How does a small helical protein hold a surface where aromatic rings lie among charged side chains and exposed loop backbone? It has to cover the greasy patches while leaving the polar groups with partners. That was the problem posed by our target, an IrrE N-terminal-like domain-containing protein from Gammaproteobacteria. Every structure and effect here came from comparing computed models, and none was measured.

The target: MTISEPDVLRIRDVGWPCLEALLNPAGLSISQVDEGCAIPGSHWGDEEAGLIQHALYARLDTPVHSVLHEAGHWLLMSEARRAALHTDAKGSAVEEMAVCYLQILMGDLVPDMGWQRMCQDMDRWGYSFRLGNTRAWLQDDADDALDYLAQKLSHTHGIPGLQIRAPGGGVLQQDDDGGTHVETTHLGTTS

The starting minibinder, 63 residues long: MDEADILQEYLREKYPDKYAYRLQRLFHKYRKKLIESGKPFEELFEEFKREAEEIVKELEAEE

Predicted complex (target, then binder):
Amino acid sequence: MTISEPDVLRIRDVGWPCLEALLNPAGLSISQVDEGCAIPGSHWGDEEAGLIQHALYARLDTPVHSVLHEAGHWLLMSEARRAALHTDAKGSAVEEMAVCYLQILMGDLVPDMGWQRMCQDMDRWGYSFRLGNTRAWLQDDADDALDYLAQKLSHTHGIPGLQIRAPGGGVLQQDDDGGTHVETTHLGTTS
Amino acid sequence: MDEADILQEYLREKYPDKYAYRLQRLFHKYRKKLIESGKPFEELFEEFKREAEEIVKELEAEE
Repeated sequence: MTISEPDVLRIRDVGWPCLEALLNPAGLSISQVDEGCAIPGSHWGDEEAGLIQHALYARLDTPVHSVLHEAGHWLLMSEARRAALHTDAKGSAVEEMAVCYLQILMGDLVPDMGWQRMCQDMDRWGYSFRLGNTRAWLQDDADDALDYLAQKLSHTHGIPGLQIRAPGGGVLQQDDDGGTHVETTHLGTTS
Repeated sequence: MDEADILQEYLREKYPDKYAYRLQRLFHKYRKKLIESGKPFEELFEEFKREAEEIVKELEAEE
């Protein structure tokens, strides 16, 4: 019987150019690896993203969550660590949680994805958060991760549009006649 | 609830969230094993639980 892969967004679904536009200004290049070929610098192997120095390697079947997780590690690294980096982007447990938060924030900057779909993809891929899912963790138990990002991420990181704050914290719409409140968070949204 | 959901729920209930990224790779490995190995689920689940404990012990020692 046919066995399906997890239904997560991959680079081919969102497009290579949007990831370049997001990551290149920070000084992280993204290099495309041909289908079926091993990804240089990939710690987990298979279709997962790889890091060597200032380059991220990926295939069109690489999940967006994998790209942004590895990019998150790279963004939190010192220049010395980046220069010596080959595959092993491993961080402390606190750093790993902060990277999970950061990949969600960057997911909101991917036009065909958004932070909510990033959370779903993380769940589908197998991230296991005690509160039941990634979104619940993000909303109720991620303050230390956010604090770590606010302390450790360079103010000159270079990611266009990135704001280190809880996603979905936009302007609330009030409906005094008993309607549904709609929260809107979009960079560039105009009334 | 399919067998992959059982594996993920086990990790979610048993281990702290700070290990979620490291444990997701183990989940992904065993999701593929459920499909490809032909082994009974109970055998795979026992292997999965042992490997998860080994990973967590290593992570705890690094702290």

The binder's second helix made most of the modelled contacts, helped by its first. Each candidate was built on the running best, initially this design.

## Position 18

With histidine in place of Lys18, predicted binding stayed about level. Both side chains, on the binder's second helix, rested against the target's Ala93 and Met97, so a ring could apparently stand in for lysine's hydrocarbon stem. Lysine stayed.

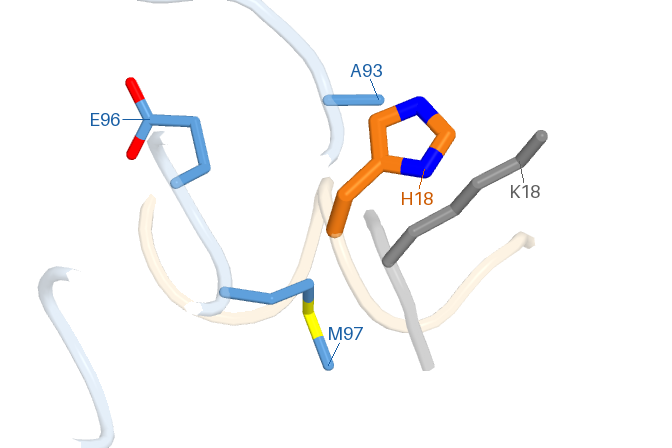
Histidine (orange) in place of Lys18 (gray), with the target's Ala93, Glu96 and Met97 (blue). Throughout, dashed lines are the polar contacts of just the one model drawn; only those that persist from model to model count as bonds in the text.

## Position 25

Versus the running best, tyrosine in place of Arg25 was predicted to bind about equally well. It still lay against the target's Trp44, but gave up arginine's hydrogen bond to that residue's backbone and its salt bridge to the target's Asp46. A new hydrogen bond from the binder's Arg31 to the backbone of target Arg124 may have compensated. Arginine remained.

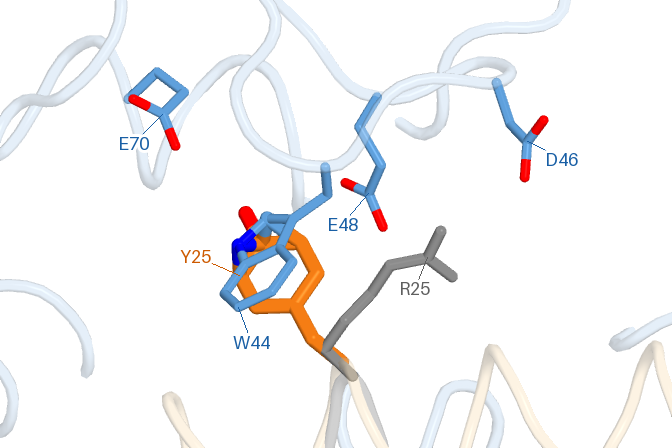
Tyrosine in place of Arg25, with the target's Trp44, Asp46 and Glu48.

## Position 24

What lysine in place of Gln24 produced was essentially unaltered predicted binding. Glutamine, midway along the second helix, had hydrogen-bonded to the target's Trp125 and touched Gly126. Lysine traded that bond for a salt bridge to the target's Glu48 and packing from Trp125 through Tyr127. The exchange seemed even, and was not kept.

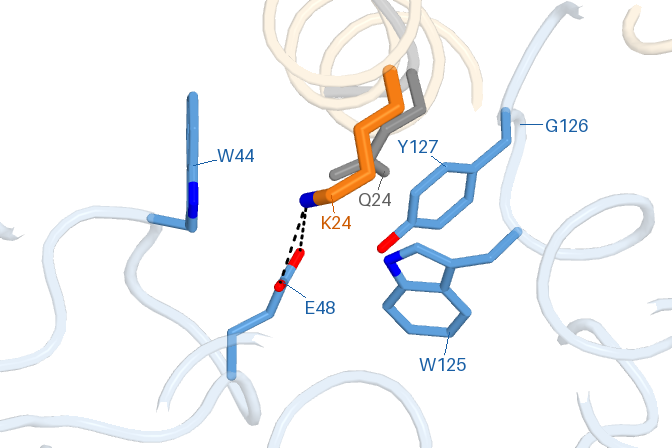
Lysine in place of Gln24, with the target's Glu48, Trp125, Gly126 and Tyr127.

## Positions 17 and 25

Once leucine stood in place of Asp17 and lysine in place of Arg25, the binder was expected to grip more loosely. Aspartate, at the start of the second helix, had touched the target's Phe129, Arg130 and Trp137 and hydrogen-bonded to the Arg130 backbone, which leucine's side chain cannot do. The candidate could not be placed reliably, and neither substitution could be blamed alone. Both were dropped.

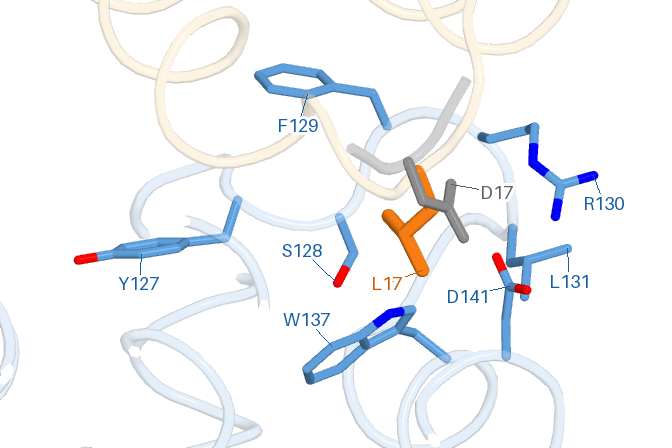
Leucine in place of Asp17, with the target's Phe129, Arg130 and Trp137.

## Positions 22 and 35

The computed binding call for valine in place of Arg22, with methionine in place of Ile35, was a large loss. Arginine had paired with the target's Glu96 and hydrogen-bonded to its Gly91 backbone, while isoleucine, farther along the helix, touched the target's Ile3. Valine can make neither polar contact, but with two changes and no dependable arrangement, the cause stayed open. We kept the originals.

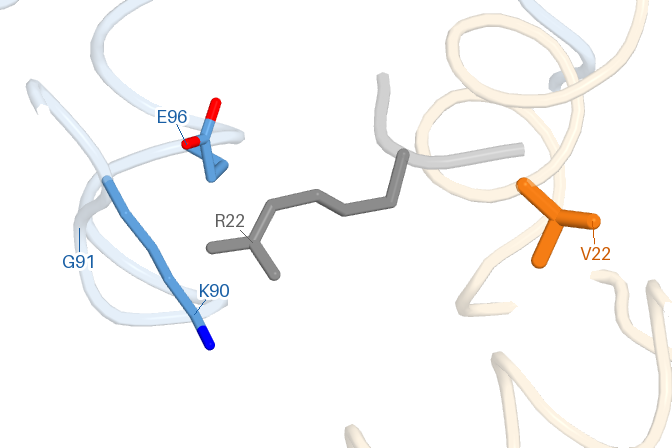
Valine in place of Arg22, laid onto the earlier design's pose, with the target's Lys90, Gly91 and Glu96.

## Position 15

In comparison to the running best, the binder carrying arginine in place of Tyr15 showed a loss of predicted affinity. This tyrosine, in the loop between the first two helices, only grazed the target's Arg130. So light a contact did not explain the loss, and the candidate's placement was uncertain. Tyrosine stayed.

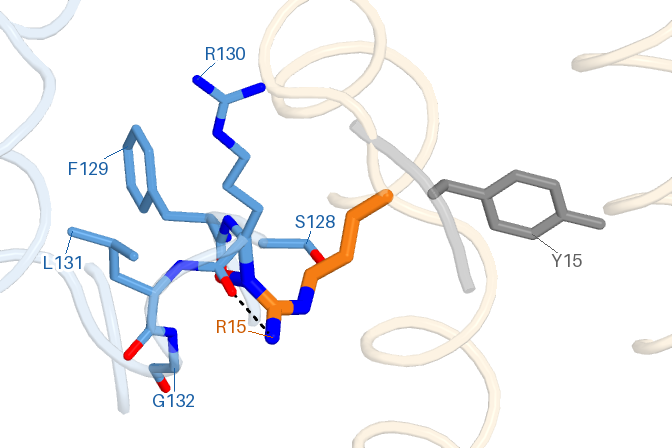
Arginine in place of Tyr15, with the target's loop from Ser128 to Gly132.

## Position 17

With serine in place of Asp17, predicted binding rose. Serine kept the contact with the target's Phe129 and the hydrogen bond to its Arg130 backbone, though it no longer packed against Arg130 or Trp137. It also removed a negative charge near the target's Asp141. A smaller, neutral group plausibly suited this spot, and the candidate became the running best.

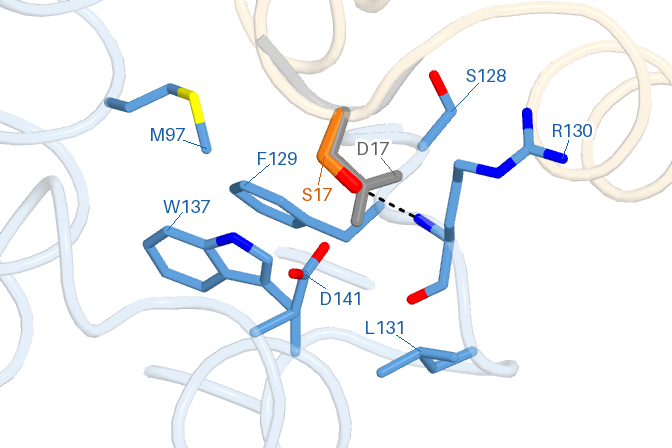
Serine in place of Asp17, with the target's Phe129, Arg130, Trp137 and Asp141.

## Position 11

Versus the running best, isoleucine in place of Leu11 was predicted to bind worse. Both touched the target's Ser128 from the binder's first helix, so the contacts offered no explanation. Branching next to the backbone may have suited the helix less well. Leucine was retained.

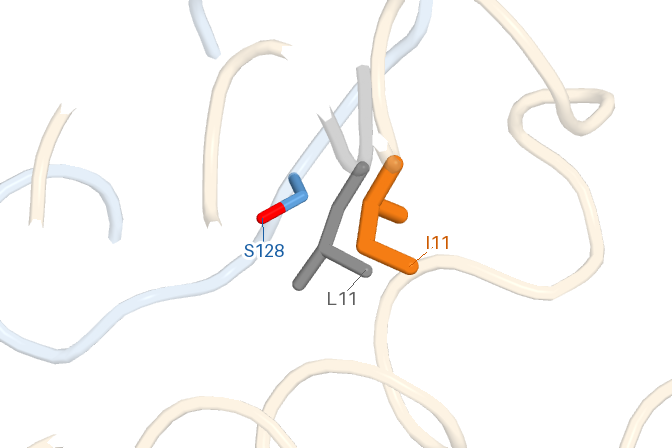
Isoleucine in place of Leu11, with the target's Ser128.

## Position 16

What alanine in place of Pro16 produced was about the same modelled binding. Either loop residue merely brushed the target's Arg130, suggesting that the proline ring contributed little to the interface. The running best was unchanged.

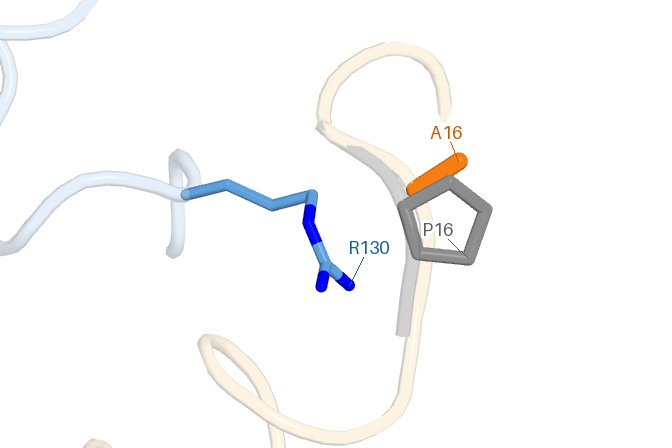
Alanine in place of Pro16, with the target's Arg130.

## Position 17

Once glutamate stood in place of Ser17, the binder was expected to grip far more loosely. No convincing complex emerged. Glutamate probably brought both bulk and negative charge to the spot near the target's Asp141, where serine had bonded to the Arg130 backbone. Serine stayed.

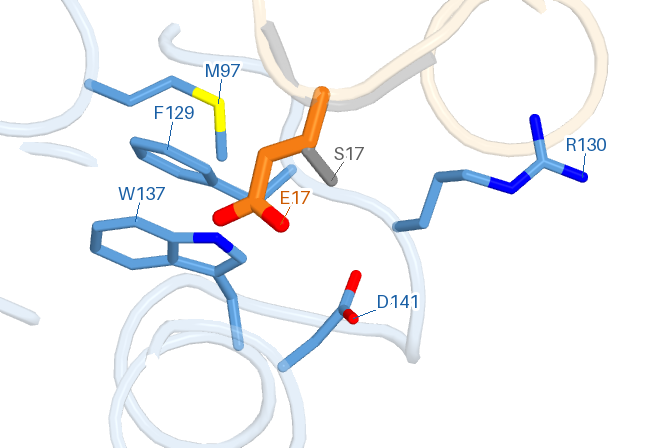
Glutamate in place of Ser17, laid onto the earlier design's pose, with the target's Phe129, Arg130 and Asp141.

## Position 18

The computed binding call for asparagine in place of Lys18 was a loss. It still touched the target's Ala93 and Met97, leaving the difference unexplained. Perhaps a short, polar amide covered that nonpolar patch less well than lysine's stem or histidine's ring. We set it aside.

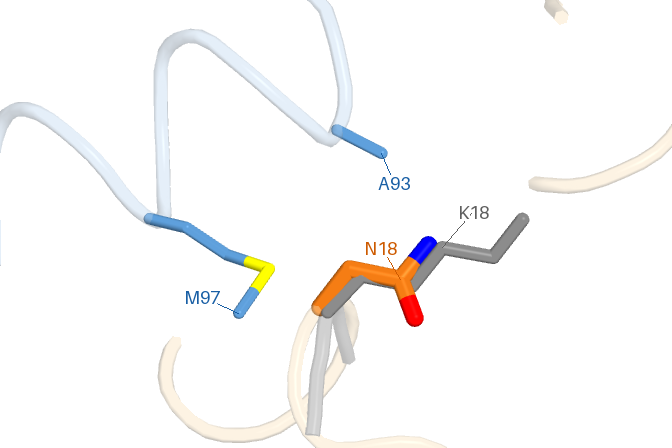
Asparagine in place of Lys18, with the target's Ala93 and Met97.

## Positions 21 and 22

In comparison to the running best, the binder carrying valine in place of Tyr21 and methionine in place of Arg22 showed a loss of predicted affinity. Valine still met the target's His69, Glu96 and Tyr127, but lost tyrosine's packing and hydrogen bond with Trp44. Methionine lay against the target's Lys90 and Glu96, removing a like-charge pairing with Lys90 but also the bond to the Gly91 backbone. Either lost bond might have mattered, and neither substitution was kept.

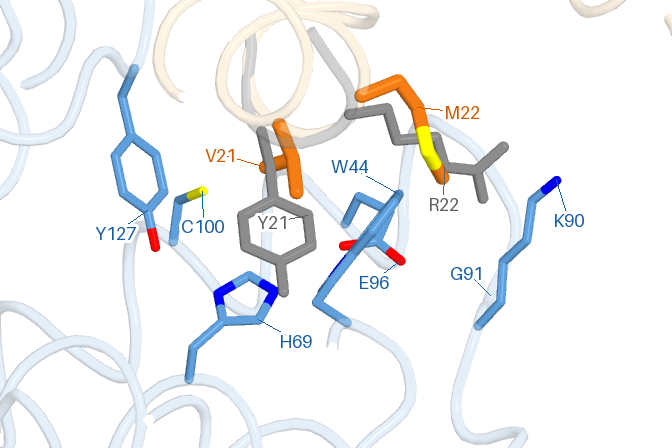
Valine in place of Tyr21 and methionine in place of Arg22, with the target's Trp44, His69, Lys90, Gly91, Glu96 and Tyr127.

## Position 15

With glutamate in place of Tyr15, predicted binding fell sharply, and the binder's position became uncertain. In the running best, tyrosine's backbone hydrogen-bonded to the target's Arg130. Since both charges had now fared badly, the ring may have been supporting the loop's shape. Tyrosine remained.

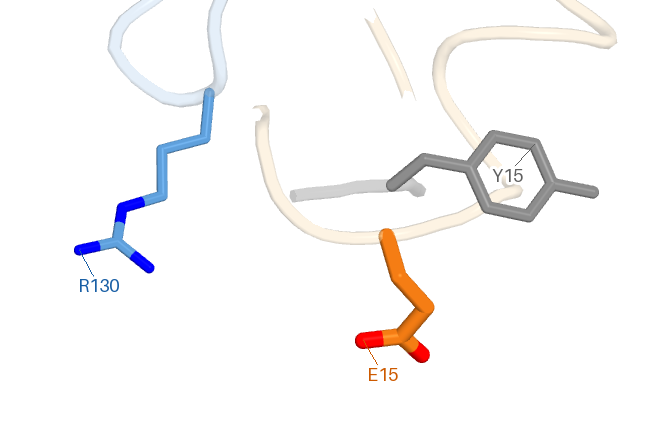
Glutamate in place of Tyr15, with the target's Arg130.

## Position 20

Versus the running best, tyrosine in place of Ala20 was predicted to bind far worse. Alanine's methyl group sat directly against the target's Ser128 and Phe129. There was probably no room for a ring, though no trustworthy model was available to show a clash. Alanine stayed.

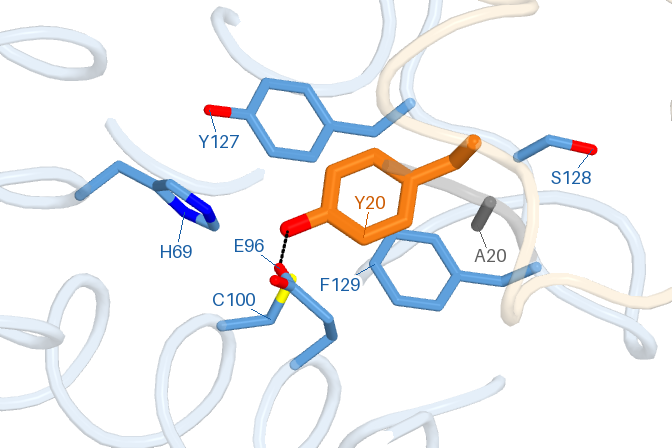
Tyrosine in place of Ala20, with the target's Tyr127, Ser128 and Phe129.

## Position 24

What methionine in place of Gln24 produced was tighter predicted binding. It exchanged the hydrogen bond to the target's Trp125 for packing against that residue, and kept contact with Gly126 and Tyr127. Lysine had reached the same stretch without benefit, suggesting that these aromatic surroundings preferred an uncharged, greasy chain. Although the binder's Glu62 lost its salt bridge to target Lys90, this became the running best.

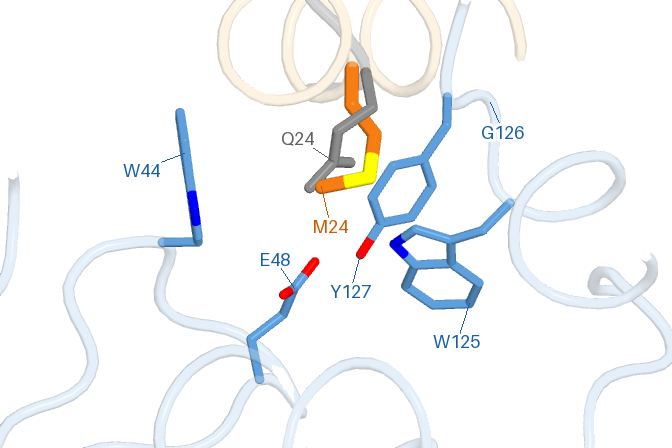
Methionine in place of Gln24, with the target's Trp125, Gly126 and Tyr127.

## Positions 5 and 28

Once glutamate stood in place of Asp5 and arginine in place of His28, the binder was expected to grip far more tightly. Its position 5, on the first helix, made no lasting target contact before or after. Arginine gave up histidine's hydrogen bonds to the target's Trp125, stayed packed against it, and formed a salt bridge to the target's own Glu5. That bridge was a plausible cause, but neither substitution was tested alone. Both entered the running best.

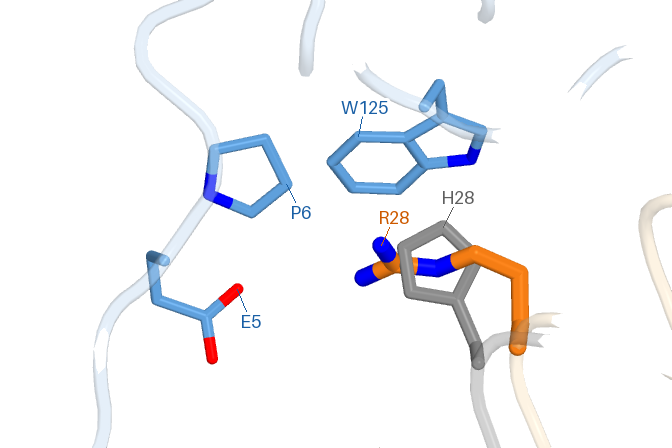
Arginine in place of His28, with the target's Glu5, Pro6 and Trp125.

## Position 17

The computed binding call for threonine in place of Ser17 was a large loss. Threonine kept the Phe129 contact and Arg130 backbone bond on the target and also touched Trp137, but the binder's Lys18 came away from the target's Ala93 and Met97. The extra methyl may have displaced the start of the helix. Serine was retained.

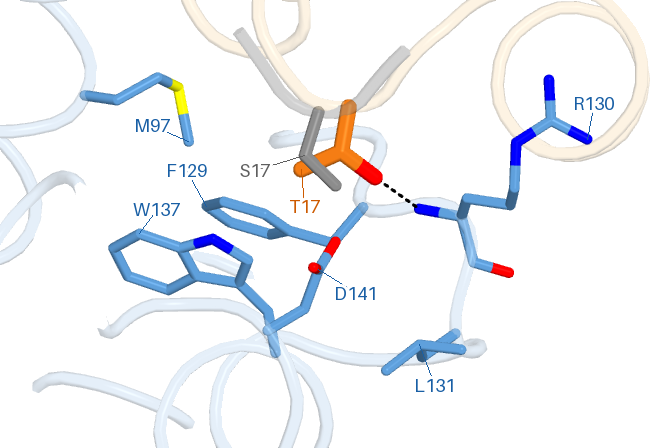
Threonine in place of Ser17, with the target's Met97, Phe129, Arg130 and Trp137.

## What the target wanted

The overall best carried Glu5, Ser17, Met24 and Arg28, and was predicted to bind far better than the start, with a confidently modelled interface.

Its sequence: MDEAEILQEYLREKYPSKYAYRLMRLFRKYRKKLIESGKPFEELFEEFKREAEEIVKELEAEE

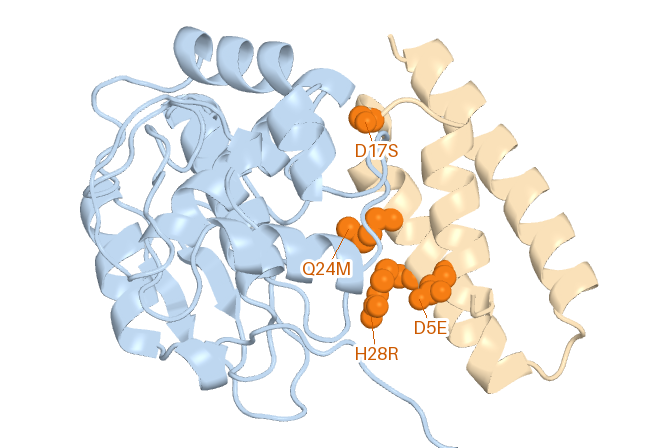
The whole final complex, with the target pale blue, the binder pale orange and the side chains that differ from the start as orange spheres.

The predictions favored a helix fitted closely along the target's stretch from Trp125 to Arg130. That meant a small, unbranched hydrogen-bonding residue at binder position 17, alanine at 20, a flexible hydrophobic chain at 24, and arginine at 28 reaching the target's Glu5, the last supported only alongside glutamate at binder position 5. Lysine or histidine served at 18, and arginine or tyrosine at 25.

The binder's Tyr21 bonded to the target's Trp44, while its Gln8 and Arg12 held loop backbone and its Phe27 covered the target's Trp125, though none of these was varied alone. The predictions argued against glutamate or threonine at 17, a large ring at 20, asparagine at 18, isoleucine at 11, and either charge in place of Tyr15.